Target, a TumE family protein of a toxin-antitoxin system from Spirosoma (possibly one domain of it): MKLRIEFIDESVLYTNEYITSTIRKYAFQWQTASDSWLVRWDNVPHFPKIASFPHHRHDYRTGQEVVTDSFDVVLIDVLIYIGDQLQKA
Starting binder, a minibinder of 89 residues: QKISKKKQLKYLKKLAKKLIKIIKARNKDKDTSTFSIEEGFTTEYKEVKDKNGKKVKKPVTKGYLKLSNKSKKLPNFTPLLIKAILEDD

Co-folded model of the target and the binder:
Amino acid sequence: MKLRIEFIDESVLYTNEYITSTIRKYAFQWQTASDSWLVRWDNVPHFPKIASFPHHRHDYRTGQEVVTDSFDVVLIDVLIYIGDQLQKA
Amino acid sequence: QKISKKKQLKYLKKLAKKLIKIIKARNKDKDTSTFSIEEGFTTEYKEVKDKNGKKVKKPVTKGYLKLSNKSKKLPNFTPLLIKAILEDD
Repeated sequence: MKLRIEFIDESVLYTNEYITSTIRKYAFQWQTASDSWLVRWDNVPHFPKIASFPHHRHDYRTGQEVVTDSFDVVLIDVLIYIGDQLQKA
Repeated sequence: QKISKKKQLKYLKKLAKKLIKIIKARNKDKDTSTFSIEEGFTTEYKEVKDKNGKKVKKPVTKGYLKLSNKSKKLPNFTPLLIKAILEDD
């Protein structure tokens, strides 16, 4: 299941979820209208040292990639985060 | 694999219910009847190549969800999303 979600500031969230009876794979990528990366949530098992492994978050907003812990987010969690970020602006 | 229109609509209705619930929870001292959610199907055009390699535009039907708020006094909270398009992949 894939979504393209537009926000009031013209930023976009691309979502990809693959769900079976035994696995859930996801990627949620928030970008500017000009395709600059803002934040990405995914569970690709690339970062085994993170406490939340395989779940992690990429933050690009400071100009450098920062990878941190993230819980097993669903779309609603991501929409709440983005909505809160946009209200702080 | 192709996702049926019935499954697409079911998914969008479930997402709409979750969004309304969050809007109400975050504005429970306020009138939230000014928020409306619309779900359905829209037509977009996709550039594809025919047998001769020429670029043509073909109609693609996509599920959508749109959030609106008629009140300027309430923030366009929790999603601050305007539109979600379900991509058929």

The binder sat across two neighboring surfaces of the target. One was the target's first strand, Met1 to Phe7, where the binder's strand 3 (Lys83 to Glu87) lay alongside and formed backbone hydrogen bonds with Lys2, Arg4 and Glu6. The other was helical: the binder's helix 1 placed Leu15 on the target's Leu75 and Ile22 on its Ile76 and Ile80, while Arg26 formed a salt bridge with its Asp84. At the near end of that helix, the binder's Ile3 and Tyr11 covered the target's Met1. The site was therefore greasy, with charges around it: Lys2 and Arg4 positive, Glu6, Glu17 and Asp84 negative.

All the structures were models, and effects on binding were predicted by scoring the modelled interfaces, not measured; whether any of these designs really binds is unknown. Each mutant below was built on the template, meaning the best design up to that point.

The I22E/I82N mutant was predicted to bind about as well as the template, which stayed unchanged. Ile22, on helix 1, had rested on the target's Ile76 and Ile80; Glu22 kept only Ile80. In the loop before strand 3, Ile82 had made a backbone hydrogen bond with Glu6 and covered Phe7 and Ile8, whereas Asn82 made only slight contact with Glu6. Such losses might have been expected to lower predicted affinity, so the contacts did not explain the even result.

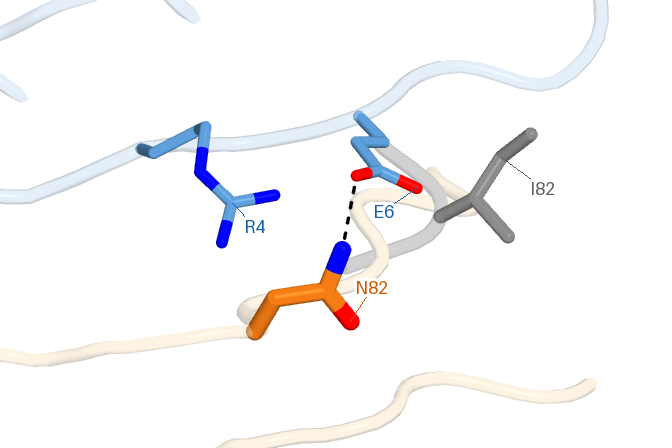
I82N, with the old side chain in gray, the new one in orange and the target's Arg4 and Glu6 in blue; the old binder is laid onto the new pose. Throughout, dashed lines are the polar contacts of just the one model drawn; the text counts only contacts that most of the models share.

With R26E/E87Q, predicted affinity was lower, and the template was kept. Arg26, on helix 1, had formed a salt bridge with the target's Asp84; Glu26 lost it and only grazed Ile80. Gln87, on strand 3, kept its predecessor's backbone hydrogen bond with Lys2 and its packing against Lys2 and Arg4. The likelier cause was the reversed charge at 26, which put an acid where a base had faced Asp84, though the two mutations were not separated.

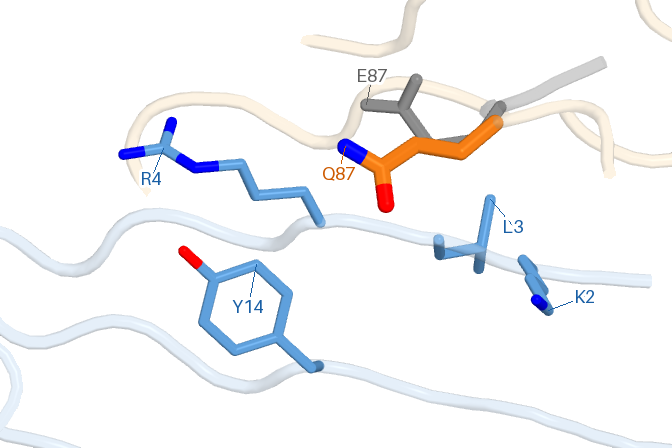
E87Q beside the target's Lys2, Leu3, Arg4 and Tyr14.

P79I/L81I left predicted affinity about where it was, so the template stood. Both positions lie in the loop leading to strand 3. Pro79 had only brushed the target's Phe7, while Ile79 packed against Leu3 and Ile5. Leu81 had covered Ile5; Ile81 covered Met1 and Leu3 instead. The whole pose shifted, and Ile3 lost its contact with Met1. Greasy residues had replaced greasy residues, and contacts gained and lost may have roughly balanced.

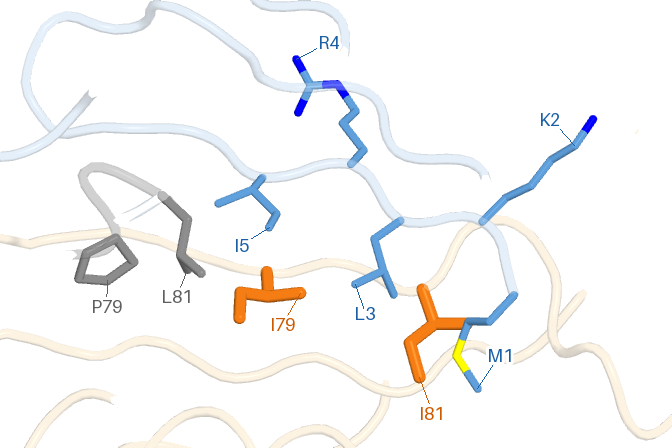
P79I and L81I near the target's Met1 to Ile5, with the old binder laid onto the new pose.

The P75D/A84K mutant had higher predicted affinity and became the new template. Asp75, in a loop, made no steady contact with the target, where Pro75 had just touched Gln87. On strand 3, Ala84 had packed against Ile5; Lys84 packed against Glu6 and shared a backbone hydrogen bond with it. The pose shifted too, and Tyr11 gained a hydrogen bond to Glu17. A positive side chain beside the acidic Glu6 is a plausible reason for the gain, although Asp75 came with it.

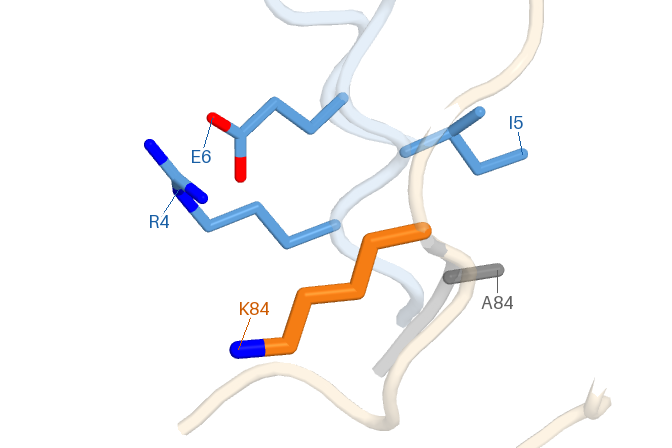
A84K beside the target's Arg4, Ile5 and Glu6.

E87D/D89E was predicted to diminish binding greatly, and the template did not change. Glu87, near the end of strand 3, had lightly touched the target's Lys2, Leu3 and Arg4, and Asp89, in the tail, had lightly touched Lys2. Both mutations kept the negative charge and altered only side-chain length. The model did not place the mutant reliably, so its new contacts could not be read. Asp87 may have been too short to reach the basic residues as Glu87 did.

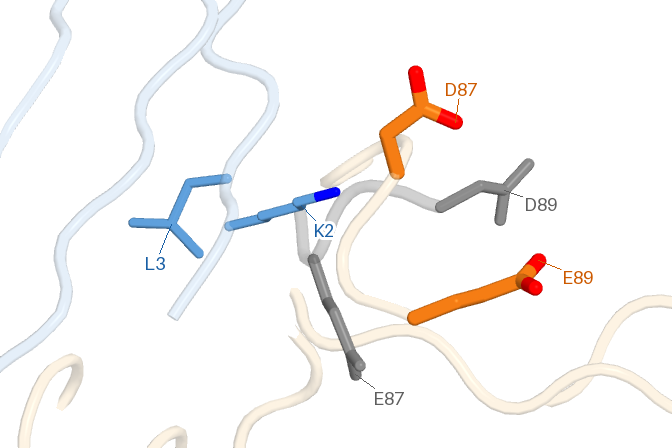
E87D and D89E near the target's Lys2 and Leu3, with the mutant laid onto the earlier design's pose.

For T78N/K84A, predicted affinity was lower, so the template remained. Thr78, in the loop, had packed against the target's Ile8; Asn78 merely touched Gly83 and Gln87. Lys84 had packed against Glu6 and bonded with it through the backbone, while Ala84 had only slight contact with Arg4 and Ile5. Tyr11 also lost its hydrogen bond to Glu17. Losing the positive charge near Glu6 probably hurt, but Asn78 may have contributed.

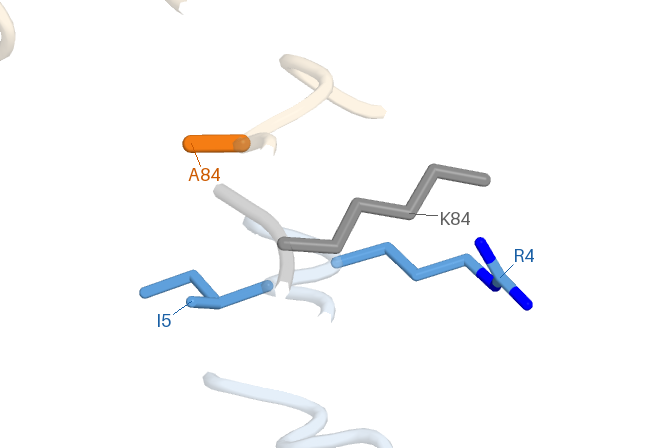
K84A near the target's Arg4 and Ile5, with the old binder laid onto the new pose.

I22V/E87N was also predicted to diminish binding, leaving the template in place. Val22 kept the target's Ile80 but lost Ile76. Asn87 gained a side-chain hydrogen bond to the backbone of Lys2, and Asp89 moved in to contact Met1 and Lys2. Against that, Gln8 and Leu12 both lost Met1. The new bond evidently did not make up for the rest; one possible reason is that Asn87 lacked the negative charge that suits Lys2 and Arg4.

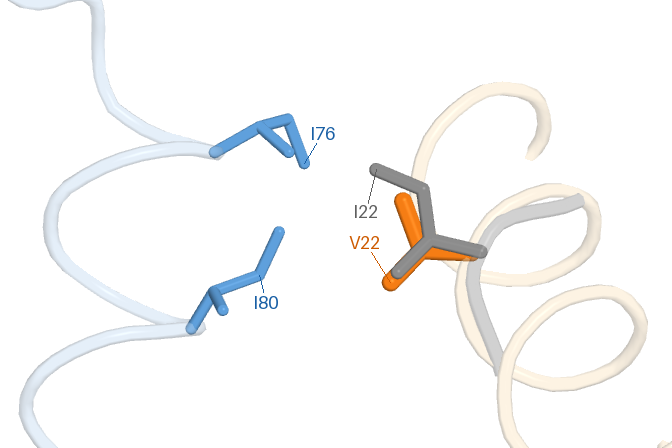
I22V against the target's Ile76 and Ile80.

With L81N/L86V, predicted affinity was higher, and this mutant became the template. Leu81 had packed against the target's Ile8, Leu86 and Gln87. Asn81 kept Ile8, Leu86 and the backbone hydrogen bond with Ile8, and its side chain added a hydrogen bond to the backbone of Gly83. Val86, on strand 3, preserved the backbone hydrogen bond with Arg4. A salt bridge from Lys83 to the target's Glu10 disappeared. The extra polar bond at 81 may account for the gain, though Val86 was not tested alone.

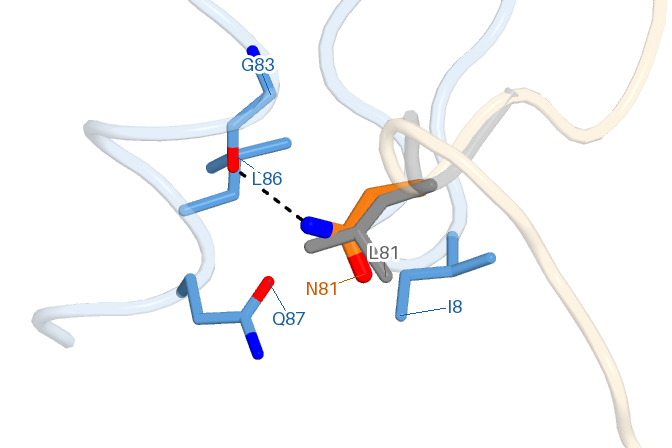
L81N beside the target's Ile8, Gly83, Leu86 and Gln87.

I3L/I85T was predicted to bind far more weakly, and the template was retained. Ile3, in the loop before helix 1, had packed against Met1, which Leu3 hardly touched. Thr85, on strand 3, still packed against the target's Ile5 and even added its Leu3. Elsewhere, the binder's Leu19 came away from Leu79. Thr85 is smaller and more polar than isoleucine, a poorer match for a greasy surface, but the modest contact changes did not fully explain so large a drop.

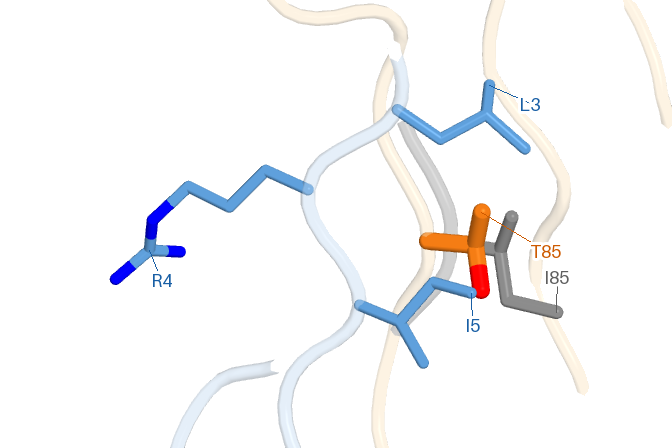
I85T beside the target's Leu3, Arg4 and Ile5.

The Q8V/I82F mutant came out about level with the template in predicted affinity, and the template was not replaced. Val8, on helix 1, still packed against Met1, as Gln8 had. Ile82 had covered the target's Phe7 and Leu79; Phe82 kept Phe7 and exchanged Leu79 for Ile5. Around them, Tyr11 gained Leu3 and Leu75, while Leu12 lost Met1 and Leu19 lost Leu79. One greasy side chain had replaced another at 82, which may be why little changed.

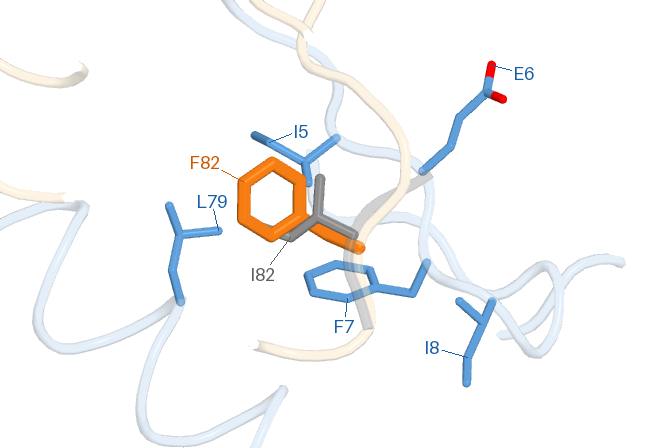
I82F among the target's Ile5, Glu6, Phe7, Ile8 and Leu79.

L15R/N81L was predicted to diminish binding severely, and the template held. Leu15, in the middle of helix 1, had packed against the target's Leu75. Asn81 had supplied the hydrogen bond to the backbone of Gly83, which a leucine side chain cannot make. The modelled pose was too uncertain for the new contacts to be trusted. A charged arginine facing Leu75 is a likely source of trouble, but the share of each mutation is unknown.

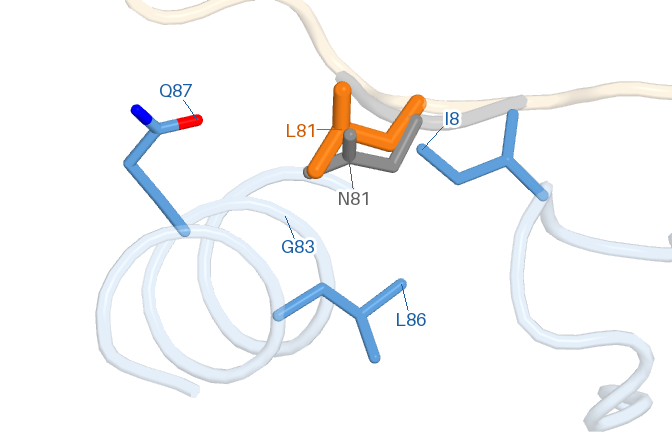
N81L beside the target's Ile8, Gly83, Leu86 and Gln87.

For L12F/D89W, predicted affinity was much lower, and the template persisted. Leu12, on helix 1, had packed against the target's Met1 and Leu3; Phe12 kept only Leu3. Trp89, in the tail, found no steady contact. Tyr11 lost its packing on Glu17, and Leu19 lost Leu79. Phenylalanine is bulkier than leucine and may have fitted this spot poorly, although Trp89 could also have played a part.

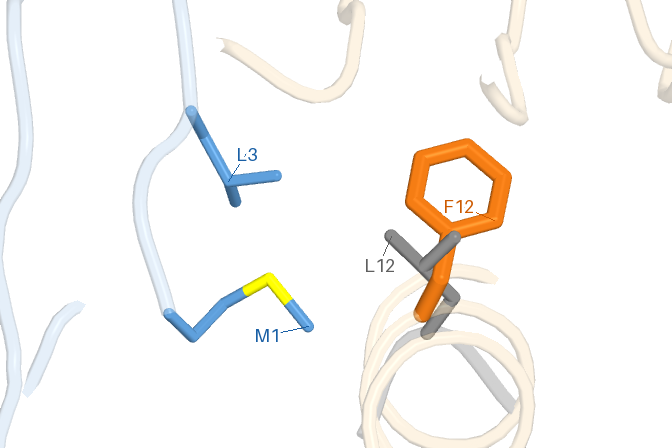
L12F beside the target's Met1 and Leu3.

The Q1R/Q8S mutant had lower predicted affinity, so the template carried on. Gln1, at the start of the chain, had packed against the target's Tyr18, and Arg1 made no steady contact at all. Ser8 scarcely reached Met1, which Gln8 had covered. Tyr11 and Asp88 also lost their packing on Glu17 and Tyr14. Serine's smaller side chain probably explains the reduced contact with Met1, but not necessarily the whole drop.

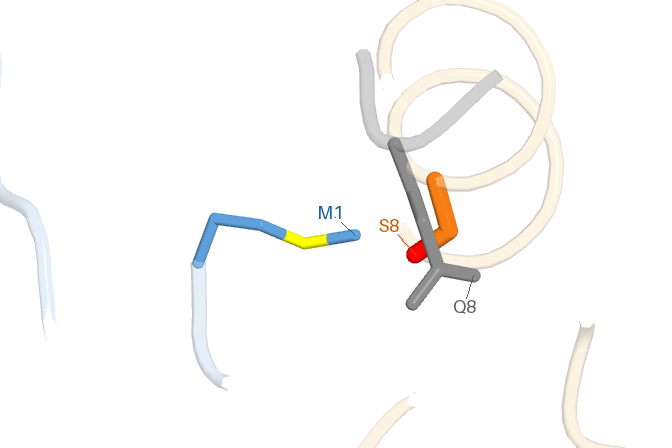
Q8S beside the target's Met1.

L12I/I85V was predicted to bind far less well, and the template was unchanged. Ile12 lost Met1 and barely met Leu3. Val85 kept the target's Ile5 and added Leu3, much as Thr85 had. Tyr11 turned from Glu17 toward Leu3 and Leu75, and Leu19 lost both Ile76 and Leu79. Valine is smaller than isoleucine, which may have weakened the fit at 85, yet the contacts there gave no sign of it.

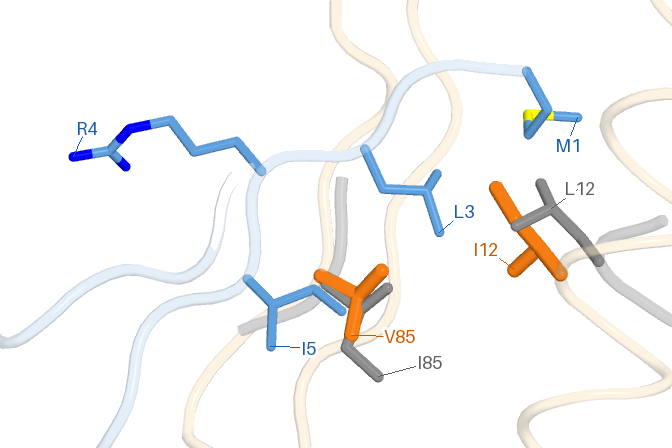
L12I and I85V around the target's Met1, Leu3, Arg4 and Ile5.

With I3L/L15Y, predicted affinity was much lower, and the template stayed. In the template, Ile3 had packed against Met1 and Leu15 against Leu75. The mutant's pose was not dependable, so neither new side chain could be assigned contacts. Tyrosine is larger than leucine and carries a polar hydroxyl, which may not have suited the greasy surface around Leu75.

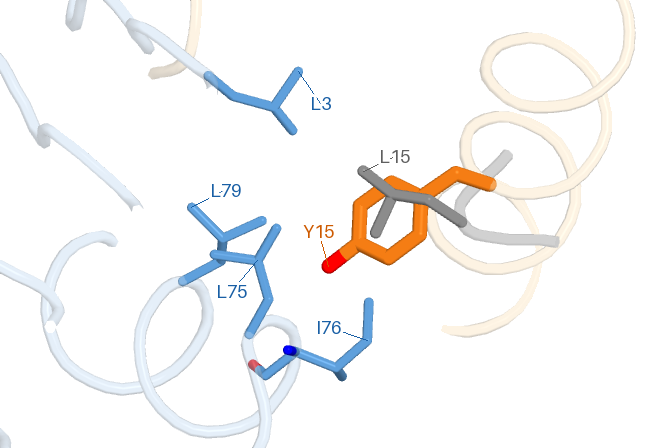
L15Y near the target's Leu3, Leu75, Ile76 and Leu79.

Y11V/E87M was predicted to diminish binding, and the template was kept. Tyr11, on helix 1, had packed against Met1 and Glu17 and hydrogen-bonded to Glu17; Val11 kept only Met1. Met87 packed against the target's Met1 and Leu3, and the binder's Glu44 gained a salt bridge with Arg4. Ile3, Gln8 and Leu12 all lost Met1. Valine's side chain cannot hydrogen-bond, so losing the link to Glu17 was a plausible cost, alongside the lost charge at 87.

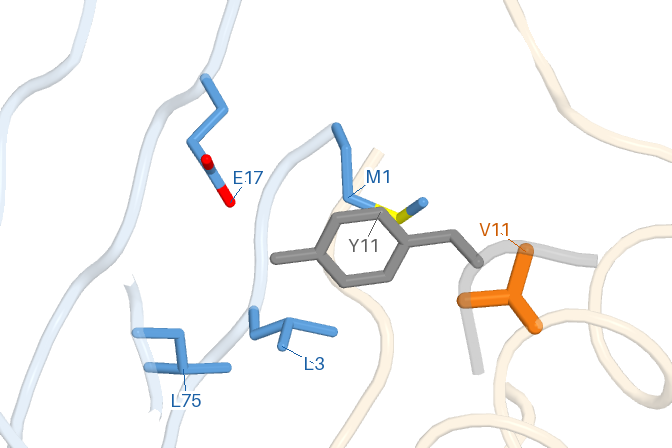
Y11V near the target's Met1, Leu3, Glu17 and Leu75.

The best design overall was therefore the L81N/L86V mutant, which also carried P75D and A84K. Its predicted affinity was far higher than that of the starting design, and its modelled interface was confident.

Final binder: QKISKKKQLKYLKKLAKKLIKIIKARNKDKDTSTFSIEEGFTTEYKEVKDKNGKKVKKPVTKGYLKLSNKSKKLDNFTPLNIKKIVEDD

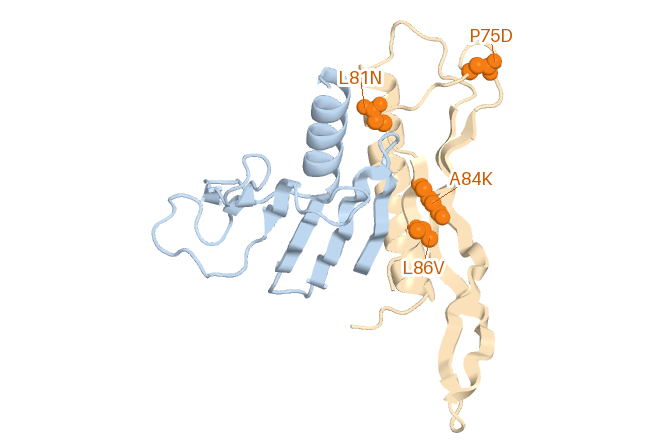
The whole final complex, with the target in pale blue, the binder in pale orange and the side chains that differ from the start (P75D, A84K, L81N and L86V) as orange spheres.

What the predictions favored for this target was a greasy helix face beside a well-paired strand, with charges matched at the edges. On helix 1, Leu12, Leu15 and Leu19 covered Met1, Leu3 and the Leu75 to Leu79 stretch. Every replacement tried at 12 or 15 fell far behind in predicted affinity, though always with a second mutation. Ile3 and Ile85 followed the same pattern, with the same doubt: even similar greasy residues did badly there. Tyr11 seemed worth keeping for its bond to Glu17, and Arg26 for its salt bridge with Asp84.

On strand 3, a lysine at 84 suited Glu6: gaining it accompanied a rise in predicted affinity and losing it a fall. Glutamate at 87 faced Lys2 and Arg4, and all four substitutes came with lower predicted affinity, again never alone. At 81, asparagine was favored for its side-chain bond to the backbone of Gly83.

Some positions were forgiving. Position 82 accepted asparagine or phenylalanine with little change, and position 8 accepted valine but not clearly serine. Position 22 gave mixed results. The predictions advised against reversing the charge opposite Asp84, placing a charged or bulky polar group over Leu75, and counting contacts alone, since several mutants gained contacts and still lost predicted affinity.